The target was mouse growth hormone-regulated TBC protein 1 (Grtp1): MDPAERAQAARARVPRIDPYGFERPEDFDYAAYEEFFSTYLVILTKRAIKWSKLLKGNGGVRKSVTVKRYVRKGIPLEHRARVWMAVSGAQARMDQSPGYYHRLLEGESSSSLDEAIRTDLNRTFPDNVMFRKTADPCLQKTLYNVLLAYGLHNPDVGYCQCCAQKPGSSAGLRSSLTGMNFIAGYLILITKNEEESFWLLDALVGRILPDYYSPAMLGLKTDQEVLAELVRMKLPAVAALMDGHGVLWTLLVSRWFICLFVDILPVETVLRIWDCLFNEGSKIIFRVALTLIKQHQEFILEASSIPDICDKFKQITKGDFVTECHAFMQKIFSEPGSLSMTTITRLRKSCRAALQAQS

The starting binder was a nanobody (VHH), numbered here sequentially along its chain: QVQLQESGGGLVQAGGSLRLSCTTSGFTFSDYAFSWFRQAPGEEREFVGAISWSGSYTDYADSVKGRFTISRDNAKNTFYLQMNSLKTEDTAVYYCAALEYSGDFPKYDYWGQGTQVTVSS

Predicted starting complex, target first:
């Protein structure tokens, strides 16, 4: 079949709007996607059957070795919100806090918090049909409510709304609300429930990723240094390249951490990562990062300049390696080798101390 | 109307072979992925194997790997399950199912009526 005829046929079968409401870009390769998805549909069918049996036999979702194995293989979309709420502890927090979310929404917001949120709304997911002002219902109001409630719930995050970069404040990254709006937007798309989205956001921002979104962003900066140390331990040739050029890791990977790969990796791959993130915690971010770097080590090592290194780090987040999300997720648990929370906690302690000594 | 019709079931001795067919009508055959399932008396329905719409990918339950082969013939609007080295535990009603492309979610299950396979010792 002529490639042009194959592309035409695929465009007729593959929807222009993905299941999450995102418009596919004008240069989207419909034929390549159709080929990938034909394989992935078989995998999704098998997983749906296995999850149906698991949920019927157990009566509910709770952390276990069996649930961890199933989550690593992927959560069917119809169960994703329920499983995220259960394994993250967000369901328990919501059940213990009747009416709390709605009381936050009745509270008075400062003009600065309100302005920061409204600025971010207009640039959150312009390519998603559900977030456009013409949508009915429009998810911008839902996003506003979740972000407002969270800012009131955690004032340190609310105070961090200033997105203009001051000299010496952050490495060109906007303040906490910029990353949080993308995260909250994904949560809303999956849960279709304001209050559940709020409690999942609290699980991420308040517990899984402490101090990522506060004004100093010490947790975020710490974890970027932890990645640098893990690369020195596991991928020394890459570390030598970075040291030889004097490249700061924050230049390469800050969006990976602060946006939890939103708008960096394909939507389904991000959701598969988040499945594991809610169940197993922040070590998943390091497994993803190390897997991306290790898979493309030879390509990265070809770099001859800082701009070339930056360009290569953008390129390794694209292509079949990350689009084929099932195979990708298998590799994040095999390719990095041993990576314990004990090791991460030790590295966080030393990296945080070093960063604080510099202030 | 979407219809799937299984055929080829019957009685066979352990160690023998059997070929099931699933003939389809009422949709464009090349647009669907297909699966075989089976259900023994008193048991829940279990996955046997699947084939992608292009035929380029197949997957099988561990209990049948190496013994069963799924194939499709787009010209005949038919997909097949070749069962070799049959065991008594393969005794079940076998169902074919079609899965529609609908992005990320298999929301539509079209099922046949089933065909009985009995493997005697």
């Amino acid at each position: 079949m002529d490639p042009a005829e194959r592309a035409q046929a695929a465009r007729a079968r593959v929807p222009r709007i993905d299941p999450y409401g995102f418009e596919r870009p004008e240069d989207f390769d419909y034929a390549a996607y159709e080929e990938f998805f034909s394989t992935y549909l078989v995998i999704l069918t098998k997983r749906a059957i296995k999850w149906s049996k698991l949920l019927k036999g157990n009566g509910g979702v709770r952390k276990s070795v069996t649930v961890k194995r199933y989550v690593r293989k992927g959560i069917p979309l119809e169960h994703r919100a329920r499983v995220w709420m259960a394994v993250s502890g967000a369901q328990a927090r919501m059940d213990q806090s009747p009416g709390y979310y709605h009381r936050l929404l009745e509270g008075e917001s400062s003009s600065s918090l309100d302005e920061a949120i409204r600025t971010d709304l207009n640039r959150t997911f312009p390519d998603n049909v559900m977030f456009r002002k013409t949508a009915d219902p429009c998810l911008q109001k839902t996003l506003y409510n979740v972000l407002l409630a969270y800012g009131l719930h955690n004032p340190d995050v609310g105070y961090c709304q200033c997105c203009a970069q001051k000299p010496g404040s952050s490495a060109g990254l906007r303040s906490s609300l910029t990353g949080m709006n993308f995260i909250a937007g994904y949560l809303i798309l999956i849960t279709k429930n304001e209050e559940e989205s709020f409690w999942l956001l609290d699980a991420l921002v308040g517990r899984i990723l402490p101090d990522y979104y506060s004004p100093a962003m010490l947790g975020l900066k710490t974890d970027q240094e932890v990645l640098a140390e893990l690369v020195r331990m596991k991928l020394p040739a890459v570390a030598a390249l970075m040291d030889g050029h004097g490249v700061l890791w924050t230049l390469l990977v800050s969006r990976w951490f602060i946006c939890l790969f939103v708008d960096i990796l394909p939507v389904e791959t991000v959701l598969r990562i988040w499945d594991c993130l809610f169940n197993e915690g922040s070590k998943i971010i390091f497994r993803v990062a190390l897997t991306l770097i290790k898979q493309h080590q030879e390509f990265i090592l070809e770099a001859s300049s800082i701009p070339d290194i930056c360009d290569k780090f953008k390129q390794i987040t694209k292509g079949d390696f990350v689009t084929e999300c099932h195979a990708f997720m298998q590799k994040i648990f095999s390719e990095p080798g041993s990576l314990s929370m004990t090791t991460i906690t030790r590295l966080r302690k030393s990296c945080r101390a070093a960063l604080q000594a510099q202030s | 109307q979407v219809q799937l019709q299984e055929s080829g079931g019957g009685l066979v001795q352990a160690g023998g072979s059997l070929r099931l067919s699933c003939t389809t009508s009422g949709f464009t055959f090349s647009d669907y992925a297909f699966s075989w399932f089976r259900q023994a008396p008193g048991e829940e329905r279990e996955f046997v194997g699947a084939i992608s719409w292009s035929g380029s990918y197949t997957d099988y339950a561990d209990s049948v790997k190496g013994r069963f082969t799924i194939s499709r013939d787009n010209a005949k609007n038919t997909f097949y399950l070749q069962m070799n080295s049959l065991k008594t535990e393969d005794t079940a009603v076998y169902y074919c199912a079609a899965l529609e492309y609908s992005g990320d979610f298999p929301k539509y299950d079209y099922w046949g009526q089933g065909t009985q396979v009995t493997v005697s010792s």

The site lay mainly along a helical stretch of Grtp1, running from acidic E34 and E35, past hydrophobic F37, L41, V42, L44 and I49, to basic K50. Target R13, P19, L77 and E78 bordered it. Every structure and every effect on binding was computed by a predictive model, and none was measured. Each design applied one or more swaps to the parent sequence, meaning the best binder up to that point. The starting nanobody had no reliable placement on the target.

The first design combined D31W in CDR1 with E100V and Y101N in CDR3, and predicted binding stayed as poor as before. Removing two acidic side chains and redistributing the aromatic ones still left the binder without a settled position, so there were no contacts to interpret. The swaps were dropped.

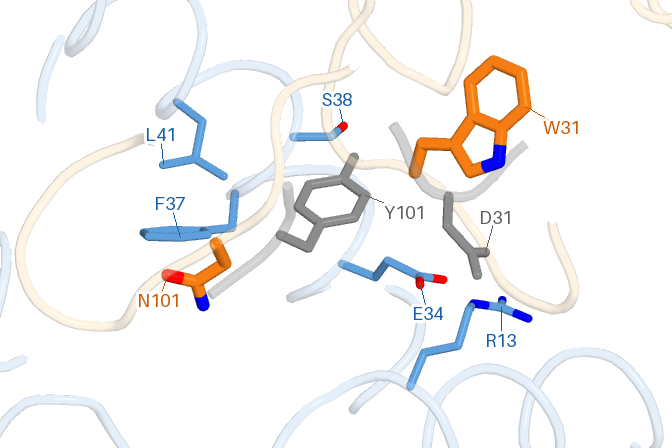
Binder swaps Y101N and D31W are shown with target R13, E34, F37, S38 and L41, with old side chains in gray, new ones in orange and target residues in blue. The close-ups each come from a single predicted structure, whose polar contacts are dashed; the text follows the consensus of the predictions, so the two can differ.

S102P, in CDR3, left the binder no more likely to bind, by the model. Proline restricts a loop's backbone, but any stiffening here produced no dependable placement, and the starting sequence remained the parent.

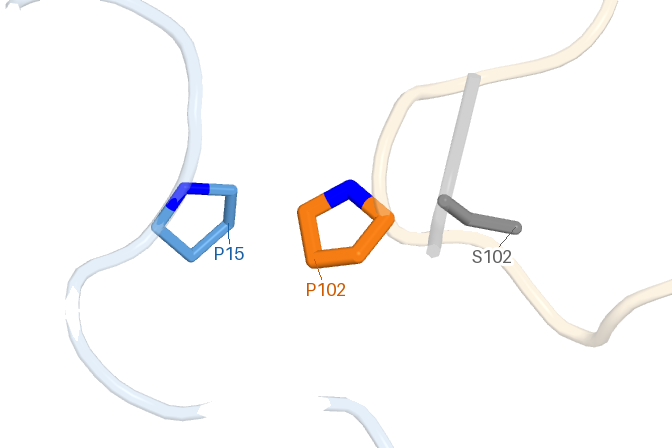
Binder swap S102P is shown with target P15.

Pairing F34M in CDR1 with F105K in CDR3 improved predicted binding greatly. The nanobody now took up a defined position, with K105 resting against target E78, while M34 made no consistent contact. Lysine plausibly suited that acidic neighbour better than phenylalanine had, and methionine might have acted indirectly on loop shape, but neither swap was tested alone. This design became the parent sequence.

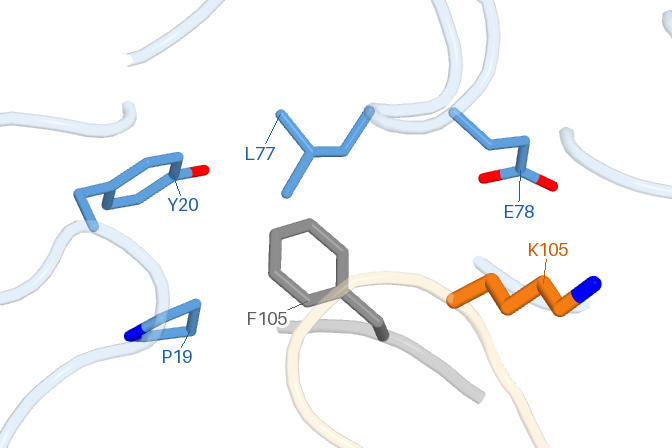
Binder swap F105K is shown with target P19, Y20, L77 and E78.

With S56N in CDR2, the modelled interaction got weaker. Serine had only grazed target T39, and asparagine held no lasting contact. Elsewhere, binder Y101 gained packing against target R13 and V14, and binder K65 was no longer close to the like charge of target K46. These shifts did not explain the decline. Serine was retained.

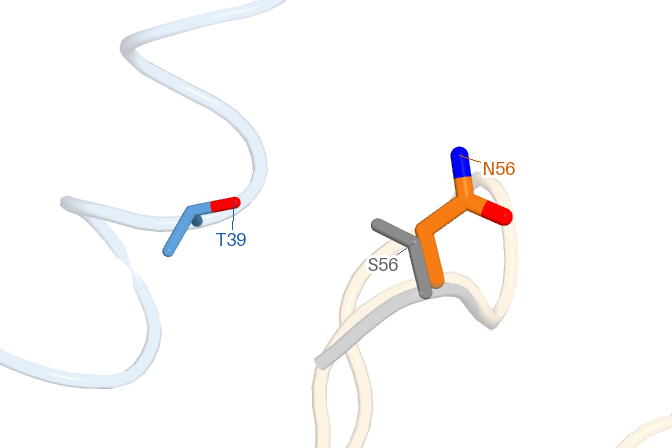
Binder swap S56N is shown with target T39.

The design carrying F47W in the framework and Y101W in CDR3 came out far ahead in the prediction. F47 had lain against target T45 and I49, and tryptophan kept both while also reaching K46. At binder position 101, tryptophan gave up target P19 but stayed on F37, L41 and L44. Binder P106 also exchanged target L44 for A48. The larger rings may have covered the helix's nonpolar surface better, though their separate shares were unknown. Both entered the parent sequence.

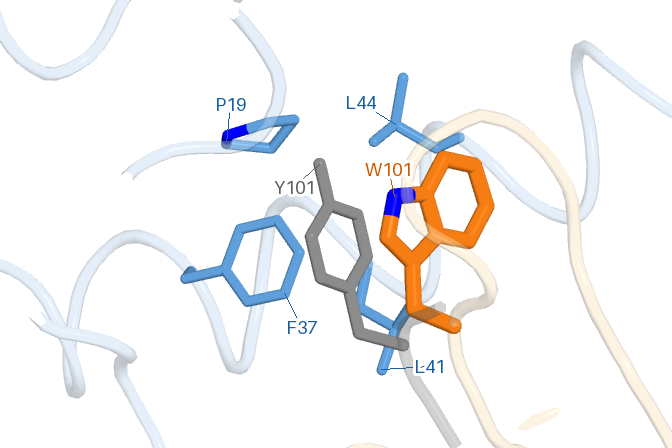
Binder swap Y101W is shown with target P19, F37, L41 and L44.

Together, W53R in CDR2 and D104Y in CDR3 were expected to reduce affinity. W53 had spread across target R13, E34, F37, S38 and L41. Arginine formed salt bridges to E34 and E35, but lost the hydrophobic contacts and brought its positive charge near target R6 and R13. Binder D104 had touched target L77, whereas tyrosine also reached P19, Y20, F37 and L44 and hydrogen-bonded to Y33 and E268. A broader footprint was evidently not enough, although either swap could have caused the setback. Neither was kept.

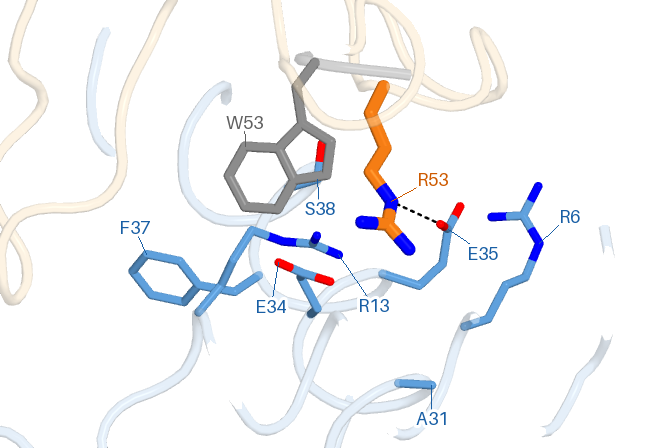
Binder swap W53R is shown with target R6, R13, E34, E35, F37 and S38.

When W53R was combined with framework A75S and the reversion W101Y, predicted binding was essentially unchanged. R53 again traded packing on target F37 and L41 for a salt bridge to E34, with the like charge of R13 nearby. Binder Y101 covered the same target residues as tryptophan, and S75 stayed out of the interface. The parent sequence stood.

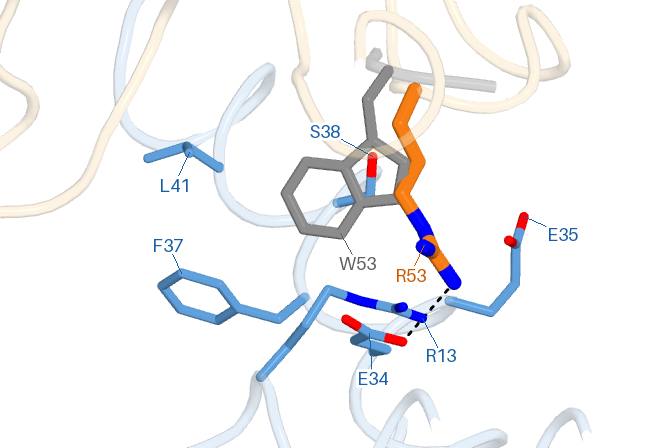
Binder swap W53R is shown with target R13, E34, E35, F37, S38 and L41.

Q1E, at the binder's amino terminus, came out about level in the prediction and was not adopted. Neither glutamine nor glutamate engaged the target steadily. Binder W53 lost its contact with target R13, and binder L99 and P106 lost theirs with target T45, suggesting that these were marginal contacts.

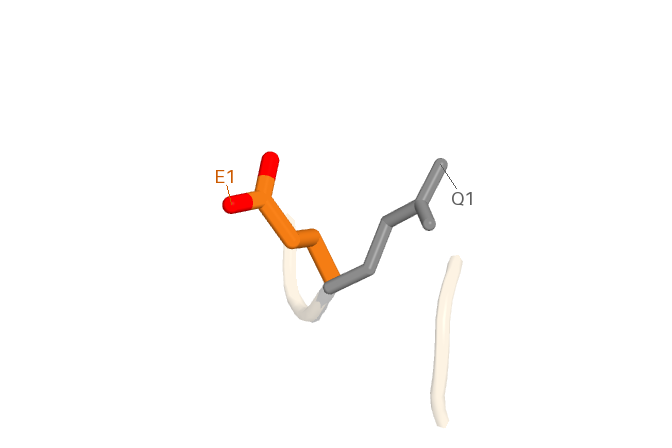
Binder swap Q1E is shown, with no target residue close enough to be drawn.

A design with just W53R and W101Y was less likely to bind, by the model, and was set aside. R53 again paired with target E34 near R13, but Y101 now touched target P15 and F37, leaving L41 and L44. The salt bridges from binder D31 to target R13 and from binder E44 to target K56 also disappeared. Those losses may have mattered, but the contacts did not explain why the version carrying the non-contacting A75S had fared better.

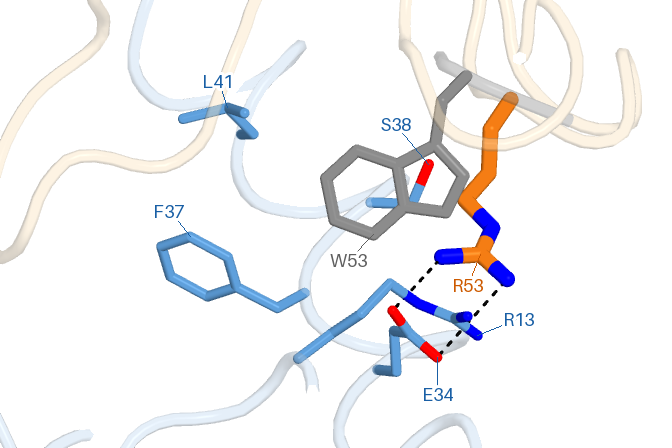
Binder swap W53R is shown with target R13, E34, F37, S38 and L41.

D31Y in CDR1 and W53N in CDR2 made the modelled interaction slightly stronger. Tyrosine replaced aspartate's salt bridge to target R13 with a hydrogen bond and still packed against that arginine. Asparagine gave up tryptophan's wide coverage and concentrated on target S38, with hydrogen bonds involving both side chain and backbone. A small polar residue seemed sufficient beside that serine, although the modest gain belonged to the pair. Both swaps were carried into the parent sequence.

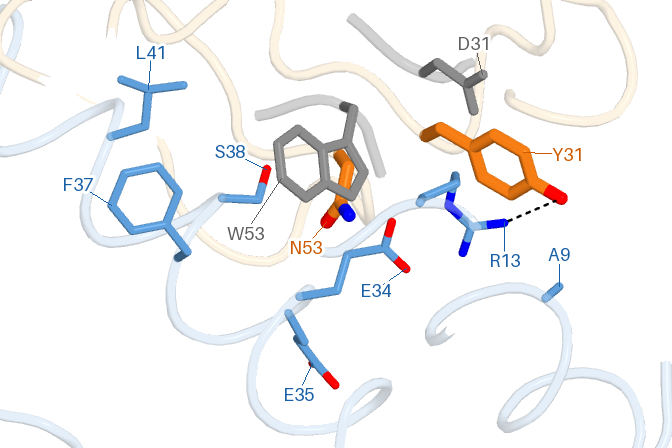
Binder swaps W53N and D31Y are shown with target A9, R13, E34, E35, F37, S38 and L41.

The combination of Q1E, N53R and K105R was expected to leave affinity about where it was. Binder R53 formed salt bridges with target E34 and E35, R105 added one to the existing packing on target E78, and E1 remained uninvolved. The new charge pairs brought no net benefit, perhaps because charged groups must shed water to meet. The parent sequence was retained.

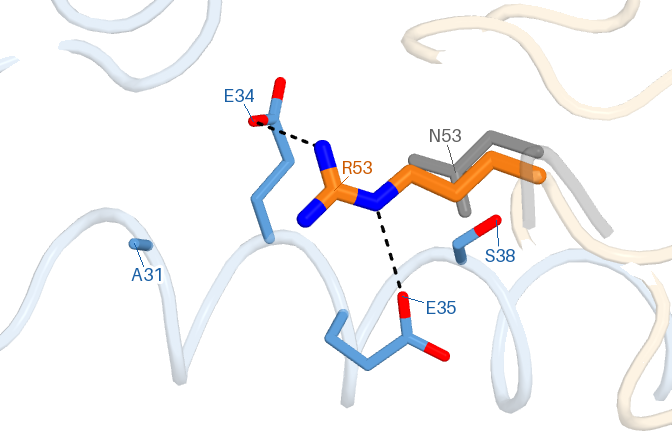
Binder swap N53R is shown with target A31, E34, E35 and S38.

N53R alone made little difference to predicted binding and was not kept. Arginine preserved the backbone hydrogen bond with target S38 and bridged to E34 and E35, but lost asparagine's other hydrogen bond and sat near target R13. Attraction to the acidic pair may have been cancelled by these costs.

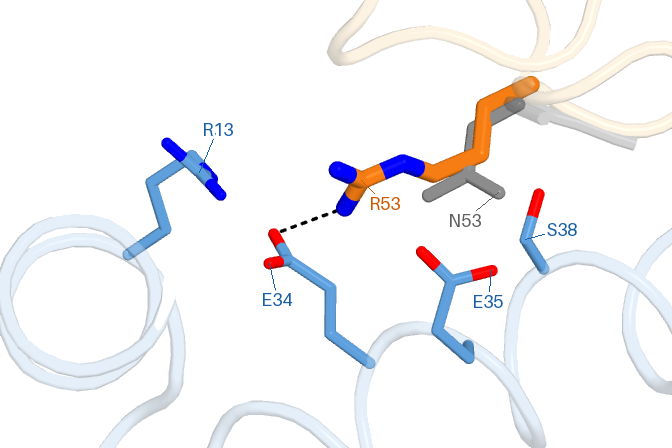
Binder swap N53R is shown with target R13, E34, E35 and S38.

Framework T23A with W101Y in CDR3 came out roughly even with the parent sequence in the prediction. Binder position 23 had no stable target contact with either residue. Y101 occupied the same patch of target F37, L41 and L44 as tryptophan, and binder K105 gained a salt bridge to target E78. Either ring therefore seemed workable here, a caution against crediting the earlier large gain to Y101W alone. Neither swap was carried forward.

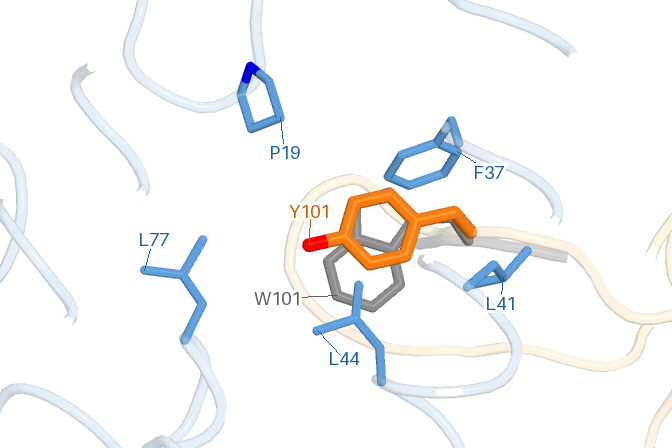
Binder swap W101Y is shown with target P19, F37, L41, L44 and L77.

After P106V in CDR3, the modelled interaction was about as strong as before. Proline had rested on target T45 and A48, whereas valine settled on L41 and L44, about a helical turn away. One small nonpolar contact apparently substituted for another, and proline stayed.

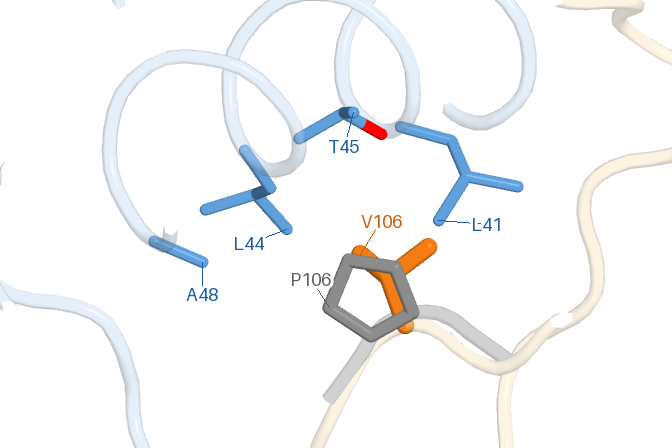
Binder swap P106V is shown with target L41, L44, T45 and A48.

The best design overall carried D31Y, F34M, F47W, W53N, Y101W and F105K. It had a confidently modelled interface and came out far ahead of the start in the prediction.

Its sequence was: QVQLQESGGGLVQAGGSLRLSCTTSGFTFSYYAMSWFRQAPGEEREWVGAISNSGSYTDYADSVKGRFTISRDNAKNTFYLQMNSLKTEDTAVYYCAALEWSGDKPKYDYWGQGTQVTVSS

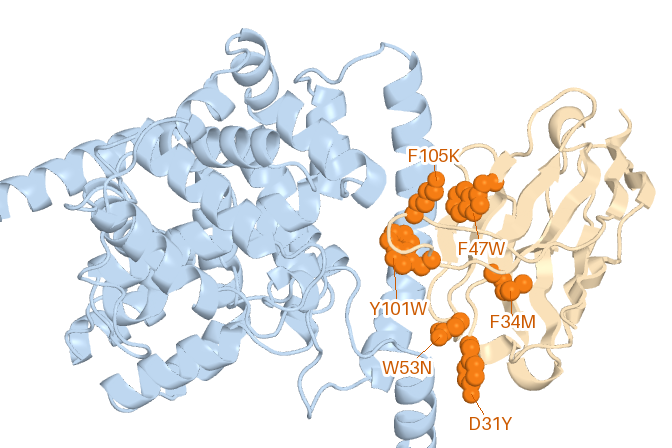
The whole final complex is shown with the target in pale blue, the binder in pale orange and the side chains that differ from the start as orange spheres.

Taken together, the predictions favored a binder that covered the hydrophobic face of the target helix with large aromatic side chains. Framework W47 lay over target T45, K46 and I49, and W101 over target F37, L41 and L44, where tyrosine was sometimes an adequate substitute. Binder A50, Y57, L99 and P106 filled in along the helix, with valine tolerated at 106. Binder D59 and D62 supplied acidic partners for target K46, with D62 also reaching K50, though neither was varied.

Around the edges, the predictions favored lysine at binder position 105 beside target E78, tyrosine at 31 against target R13, and a small hydrogen-bonding residue at 53 facing target S38. Each arrived with another swap, so K105's companion M34 was also worth retaining. The changes to avoid were asparagine at 56 and the pairing of W53R with D104Y. Arginine at 53 offered salt bridges to the target's acidic patch, yet no design containing it improved predicted binding.